Researcher: How does a binder grip a surface where water-loving carboxylates surround a few greasy side chains? That is the problem at this largely helical site on 6-carboxy-5,6,7,8-tetrahydropterin synthase from Clostridium.

The target sequence is: MNTYYKFKFYINGRHSVTFGTNKSNIHPHTWEVVLIMKTKLDEEVNFTIFEKKLEEYFSNYEGKYLNELDEFIDINPTMENMGKILCEDIKALVDDEVLILKKIEISENPMRTYIIETI

The starting nanobody is: EVQLQASGGGFVQPGGSLRLSCAASGYSSTYLLMGWFRQAPGKEREFVSAINIYNPSSTYYADSVKGRFTISRDNSKNTVYLQMNSLRAEDTATYYCAPMALRDLGTSVDRIRYWGQGTQVTVSS

Predicted complex (target, then binder):
Amino acid sequence: MNTYYKFKFYINGRHSVTFGTNKSNIHPHTWEVVLIMKTKLDEEVNFTIFEKKLEEYFSNYEGKYLNELDEFIDINPTMENMGKILCEDIKALVDDEVLILKKIEISENPMRTYIIETI
Amino acid sequence: EVQLQASGGGFVQPGGSLRLSCAASGYSSTYLLMGWFRQAPGKEREFVSAINIYNPSSTYYADSVKGRFTISRDNSKNTVYLQMNSLRAEDTATYYCAPMALRDLGTSVDRIRYWGQGTQVTVSS
Repeated sequence: MNTYYKFKFYINGRHSVTFGTNKSNIHPHTWEVVLIMKTKLDEEVNFTIFEKKLEEYFSNYEGKYLNELDEFIDINPTMENMGKILCEDIKALVDDEVLILKKIEISENPMRTYIIETI
Repeated sequence: EVQLQASGGGFVQPGGSLRLSCAASGYSSTYLLMGWFRQAPGKEREFVSAINIYNPSSTYYADSVKGRFTISRDNSKNTVYLQMNSLRAEDTATYYCAPMALRDLGTSVDRIRYWGQGTQVTVSS
């Protein structure tokens, strides 16, 4: 039997994305970010410390125009690229021996979710 | 506003030691690393060391300083330290600290957005 924890976070922000030569207007989204975590050990996890780290991290995106953030100056702020950056950063935030990020899901609308499984 | 202050430089004999400090604030917490860089006269800035500010046991070193330099962090003060031991003449440089993203590791220093005042380290017999 495999067991996991699911955490959900929401980021409210705006972005403009480029597809080929076309750049979209600045428009708002609420991105849903879902994290699937596994523990290395069958022991009690202090979720308060973990959740505070993630809340602080996500606060840097909340209410922002993503294109102005340093992360996106040279990177098109698509849902996919957001997901990739969040995945690597969150892996590093939880890079201790207790929690392991197994999967991240990001969506900007209910019809489409981008999924990254870690190896 | 981003504030970066490196300090602790000085004049030292070869084989000596110095401890550098970086006080940093006002940058986005999505910069998961704080890095040390150095620039000798007439050369480009180069990476020296970095530490993960959320997980201080996660550290990175340039090959030229591995085993001699140790990076650490004070959890309560947002201060990062670089302990430099077994100093050599080629370590003579101005040392800078800067916030780094994970993706900045192993890339050109041109990706670094914020630089503060450096601190001079001079190693001479």

Modeller: Burying a carboxylate costs it water, so it needs a partner in return. All structures and binding outcomes here are computed, not measured. Numbering runs sequentially along each chain, with no antibody scheme. Each mutant carries replacements in the binder and is compared with the template, the best design so far.

Researcher: What is the net effect of L102V, in CDR3?

Modeller: A predicted gain in binding. Leucine rests against the target's E88 and A92, whereas valine only grazes those two and D89. Less contact doesn't explain a gain, though a smaller side chain may sit more easily beside the acids. V102 enters the template.

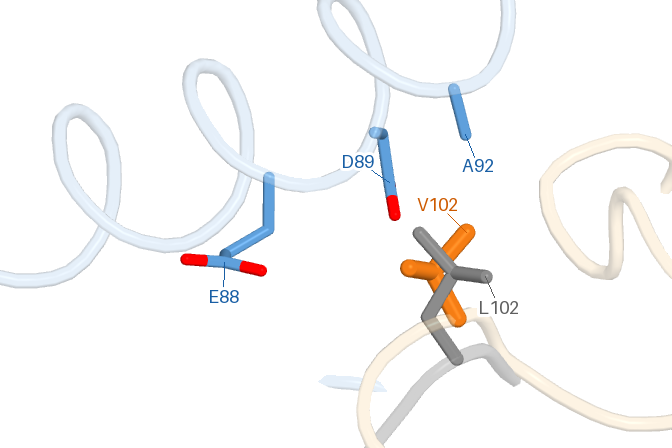
L102V near the target's E88, D89 and A92, with the old side chain gray, the new one orange and target residues blue. Here and below, any dashes link polar atoms that lie close in one sampled model; some don't hold up in repeat predictions, and the text doesn't count them.

Researcher: How do you rate A101K, next door?

Modeller: Neutral, by prediction. Alanine has no lasting contact, while lysine lies against the target's D70 and E71 and forms a salt bridge with E71. The binder's R103 stops packing on E71, however, so one contact may simply displace another. The template stays.

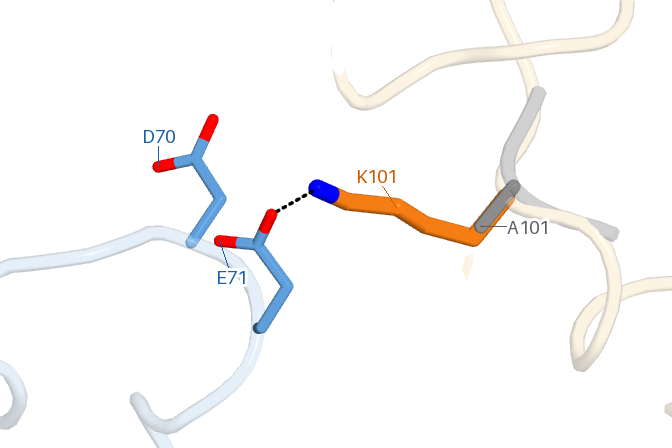
A101K with the target's D70 and E71.

Researcher: Could S28D in CDR1, N55Q in CDR2 and A101K together boost affinity?

Modeller: Yes, they are predicted to. D28 settles against the target's N60, which serine only brushed, and K101 pairs with E71. N55 hydrogen-bonded to the target backbone at A92 and L93; the longer glutamine bonds to it at L93 and D95, packs on D95 and D96, and bonds to E97. A101K alone made little difference, but the credit can't be divided. All three join the template.

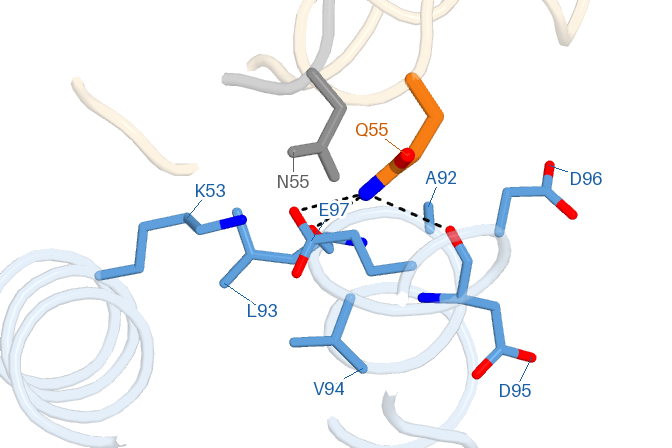
N55Q beside the target's stretch from A92 to E97.

Researcher: Which way does binding move with S29D, in CDR1?

Modeller: Downward, in the prediction. Serine nestles against the target's E56 and hydrogen-bonds to its backbone and to N60. Aspartate loses these contacts and puts a negative charge near E56. Losing a small hydrogen-bond donor probably hurts, and repulsion may add to it. S29 stays.

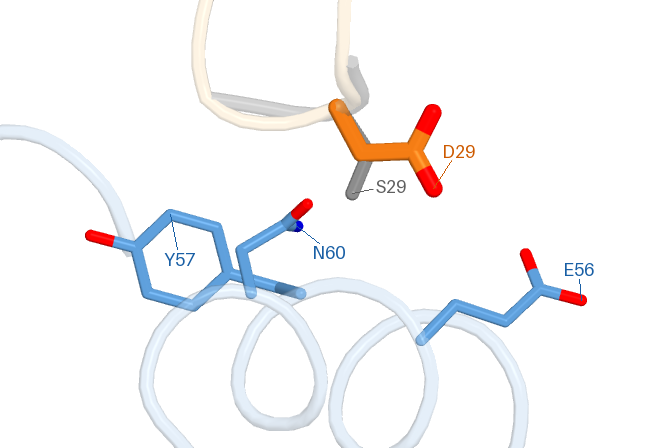
S29D with the target's E56, Y57 and N60.

Researcher: How does R111M, in CDR3, stack up against the template?

Modeller: Behind it in predicted binding. Arginine forms a salt bridge with the target's D74, which methionine hardly reaches. A long side chain without the charge seems insufficient, so R111 is kept.

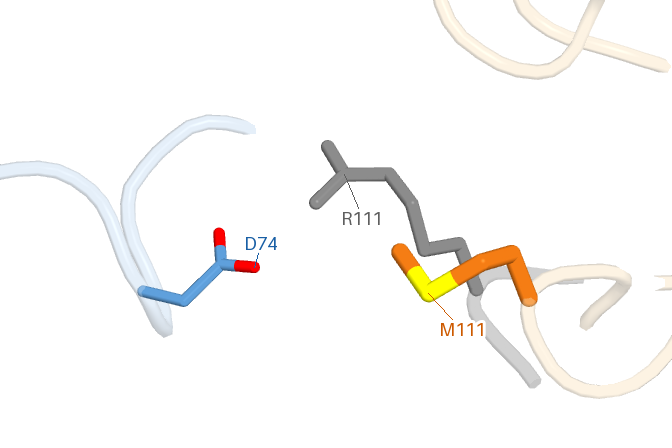
R111M with the target's D74.

Researcher: What is the net effect of Y54R in CDR2 with V102P?

Modeller: A large predicted loss. Tyrosine lies against the target's K53 and L93, and arginine abandons both for a salt bridge with E56. Proline packs on the target's D89 and L93, while the binder's S29 loses its hold on E56. Losing the aromatic ring or stiffening CDR3 could each be responsible. Neither replacement is kept.

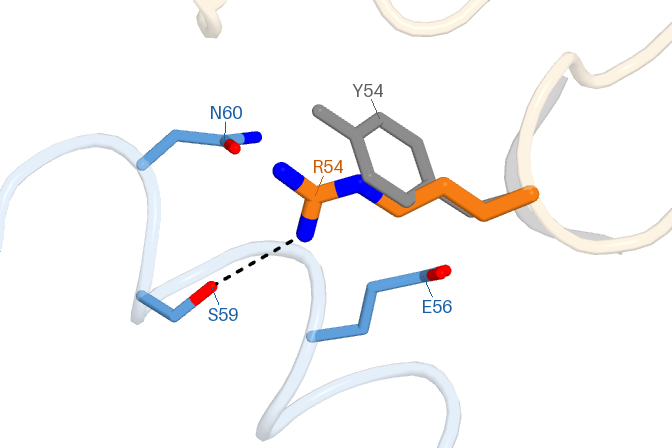
Y54R with the target's E56, S59 and N60, the old binder laid onto the new pose.

Researcher: How would you rate S29N with Q55R?

Modeller: Harmful, the prediction says. N29 keeps the hydrogen bond to the target's N60 but lets go of E56. R55 still touches D95, yet trades glutamine's hydrogen bonds for one to the target's K91 backbone, and forms no salt bridge despite the nearby acids. Either replacement could be the cause, and the template is unchanged.

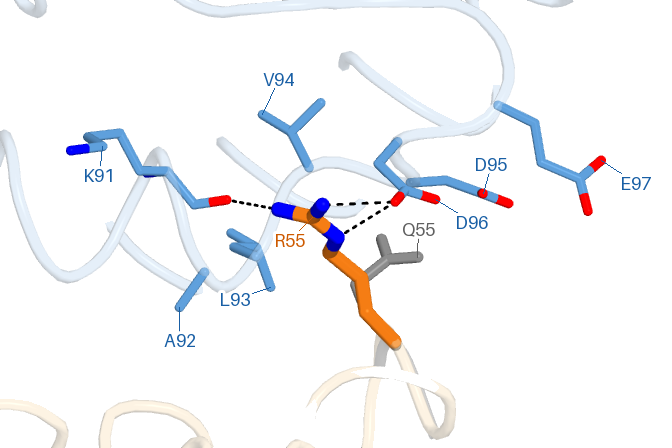
Q55R beside the target's stretch from K91 to E97.

Researcher: Could Q55E on its own strengthen binding?

Modeller: No, it is expected to weaken it. Glutamate still packs on the target's D95 and D96, but loses glutamine's hydrogen bonds and brings like charge near D96. The shapes are almost identical, which suggests that the neutral amide and its ability to donate hydrogen bonds matter. Q55 remains.

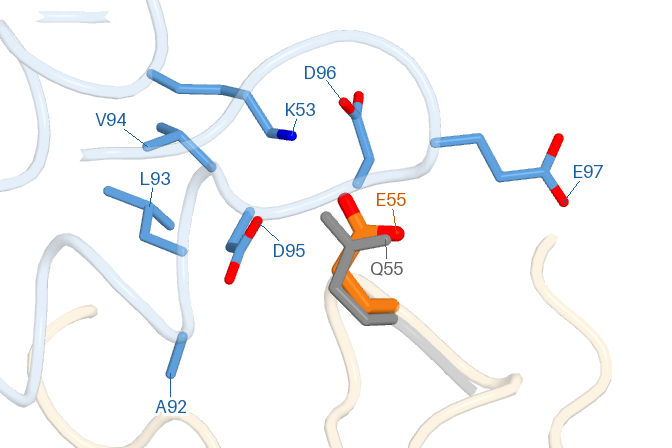
Q55E beside the target's stretch from A92 to E97.

Researcher: Which direction does binding take with Y31N in CDR1 and R103K in CDR3?

Modeller: It is predicted to fall. Tyrosine hydrogen-bonds to the target's D70, while the shorter asparagine finds no regular partner. Lysine preserves arginine's packing on the target's I75 and I85 and adds E71, but drops the salt bridge with D74. Either loss could account for the result, and both replacements are discarded.

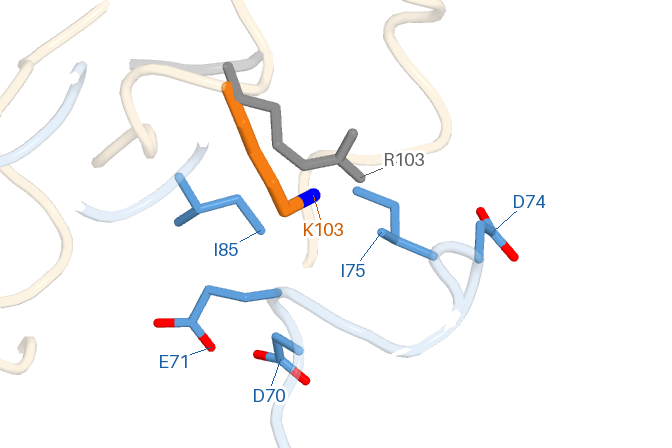
R103K with the target's D70, E71, D74, I75 and I85.

Researcher: How does a mutant with I53L and P56G in CDR2, plus K101R, compare?

Modeller: It trails the template in modelled binding. Binder positions 53 and 56 make no persistent target contact before or after, though glycine might loosen the loop. R101 still lies against the target's E71 but exchanges that salt bridge for a hydrogen bond to the D70 backbone. The effects can't be separated, and none of the three carries forward.

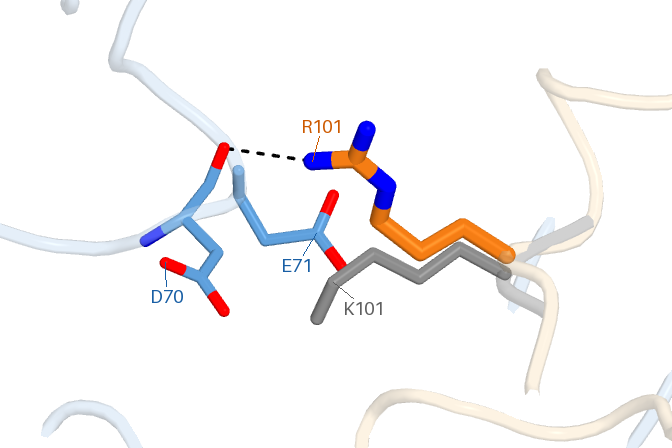
K101R with the target's D70 and E71.

Researcher: What do S29D and R111H do together, on balance?

Modeller: They give a computed loss in binding. D29 gives up serine's hydrogen bonds and only skims the target's Y57 and N60, while H111, shorter and mostly uncharged, loses D74. That fits the single replacements at both positions. The template holds.

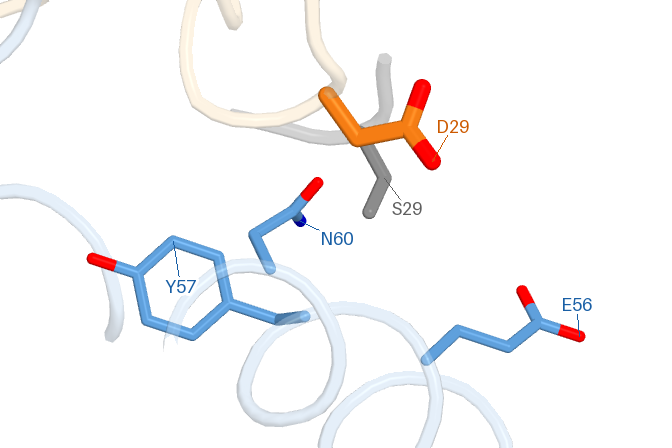
S29D with the target's E56, Y57 and N60.

Researcher: What is your rating of L32I in CDR1 with R113K in CDR3?

Modeller: Beneficial, as predicted binding goes. Isoleucine keeps leucine's packing on the target's D89 and L93 and adds A92. Lysine retains arginine's packing and salt bridge with D70, and the binder's R103 gains a hydrogen bond to the target's E71 backbone. A snugger nonpolar fit is plausible, though neither replacement is assessed alone. Both enter the template.

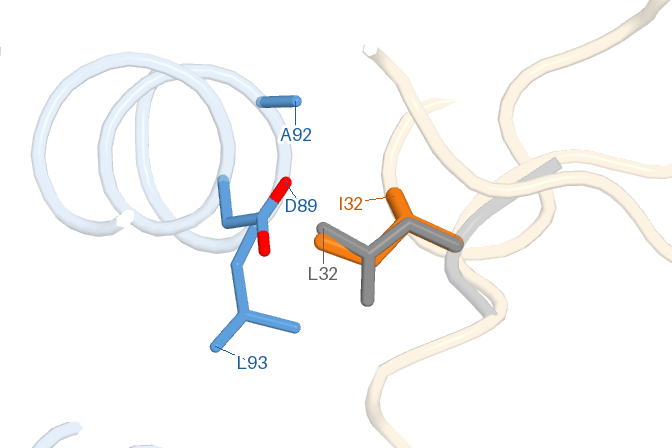
L32I with the target's D89, A92 and L93.

Researcher: Might R103S improve affinity?

Modeller: No, predicted affinity drops. Arginine bonds to the target's E71 backbone, pairs with D74 and packs on I75, and serine does none of this. The binder's T30 also loses its hydrogen bond to E71. Since the lysine mutant misses D74 too, arginine's reach and broad charged tip probably suit this spot. R103 stays.

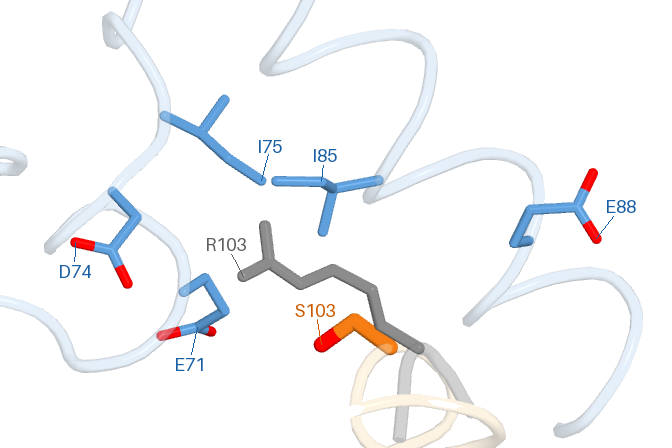
R103S with the target's E71, D74, I75, I85 and E88.

Researcher: Where does binding go with S58N, in CDR2?

Modeller: It stays about flat in the prediction. Neither side chain makes sustained contact with the target, so there is presumably little to gain or lose. The template keeps serine.

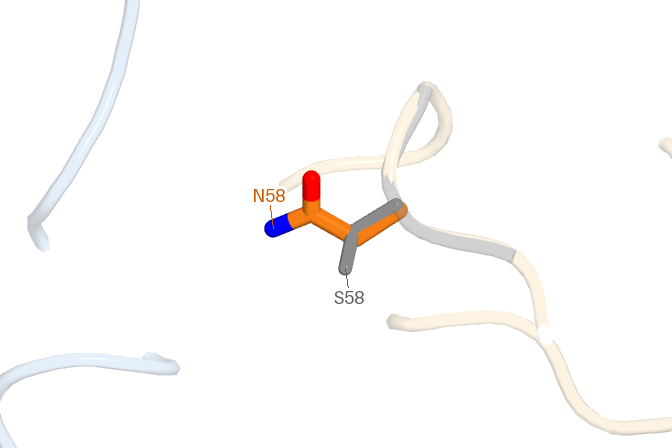
S58N, with no target residue close enough to be drawn.

Researcher: How does the combination of S29H, Y54N and V102Q measure up?

Modeller: Far behind in predicted binding. The replacements remove serine's bonds to the target's E56 and N60, tyrosine's packing on K53 and L93, and valine's light touch near A92. The mutant's placement is too uncertain to describe new contacts or blame one replacement. The template stands.

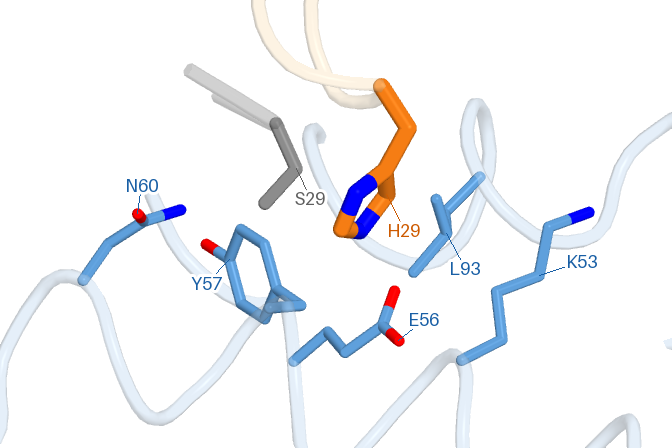
S29H with the target's K53, E56, Y57, N60 and L93.

Researcher: Which design comes out best overall?

Modeller: The one carrying S28D, L32I, N55Q, A101K, L102V and R113K. Its predicted binding is far better than the starting nanobody's, and its interface is modelled with confidence.

Its sequence is: EVQLQASGGGFVQPGGSLRLSCAASGYDSTYILMGWFRQAPGKEREFVSAINIYQPSSTYYADSVKGRFTISRDNSKNTVYLQMNSLRAEDTATYYCAPMKVRDLGTSVDRIKYWGQGTQVTVSS

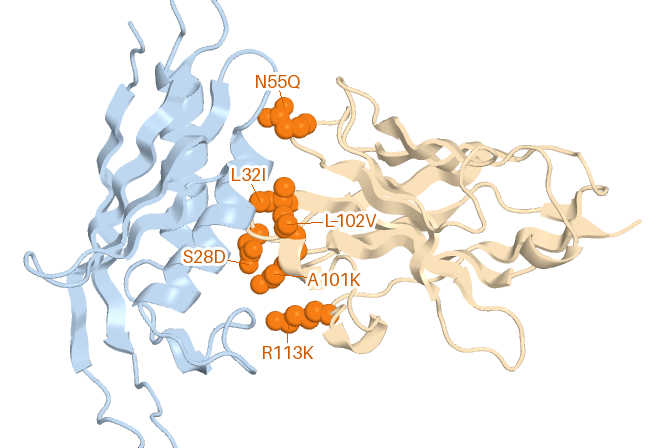
The whole final complex, with the target pale blue, the binder pale orange and side chains that differ from the start as orange spheres.

Researcher: So what does this target want from a binder?

Modeller: The predictions favor long, positive CDR3 side chains facing the target's acidic loop: K101 on E71, R103 and R111 on D74, and K113 on D70. Around the target's A92 and L93 they favor nonpolar packing from the binder's I32 and Y54, with compact valine at 102.

Neutral hydrogen bonding completes the interface. The binder's S29 holds the target's E56 and N60, T30 bonds to E71, and the amides of N52 and Q55 reach the target backbone at A92, L93 and D95.

They argue against acids at binder positions 29 and 55, and against removing the charge at 103 or 111. Both mutants lacking Y54 fare much worse, although each has other replacements. Extra positive charge is no general remedy, even on this acidic surface: it appears to help only where it reaches a partner without displacing good contacts.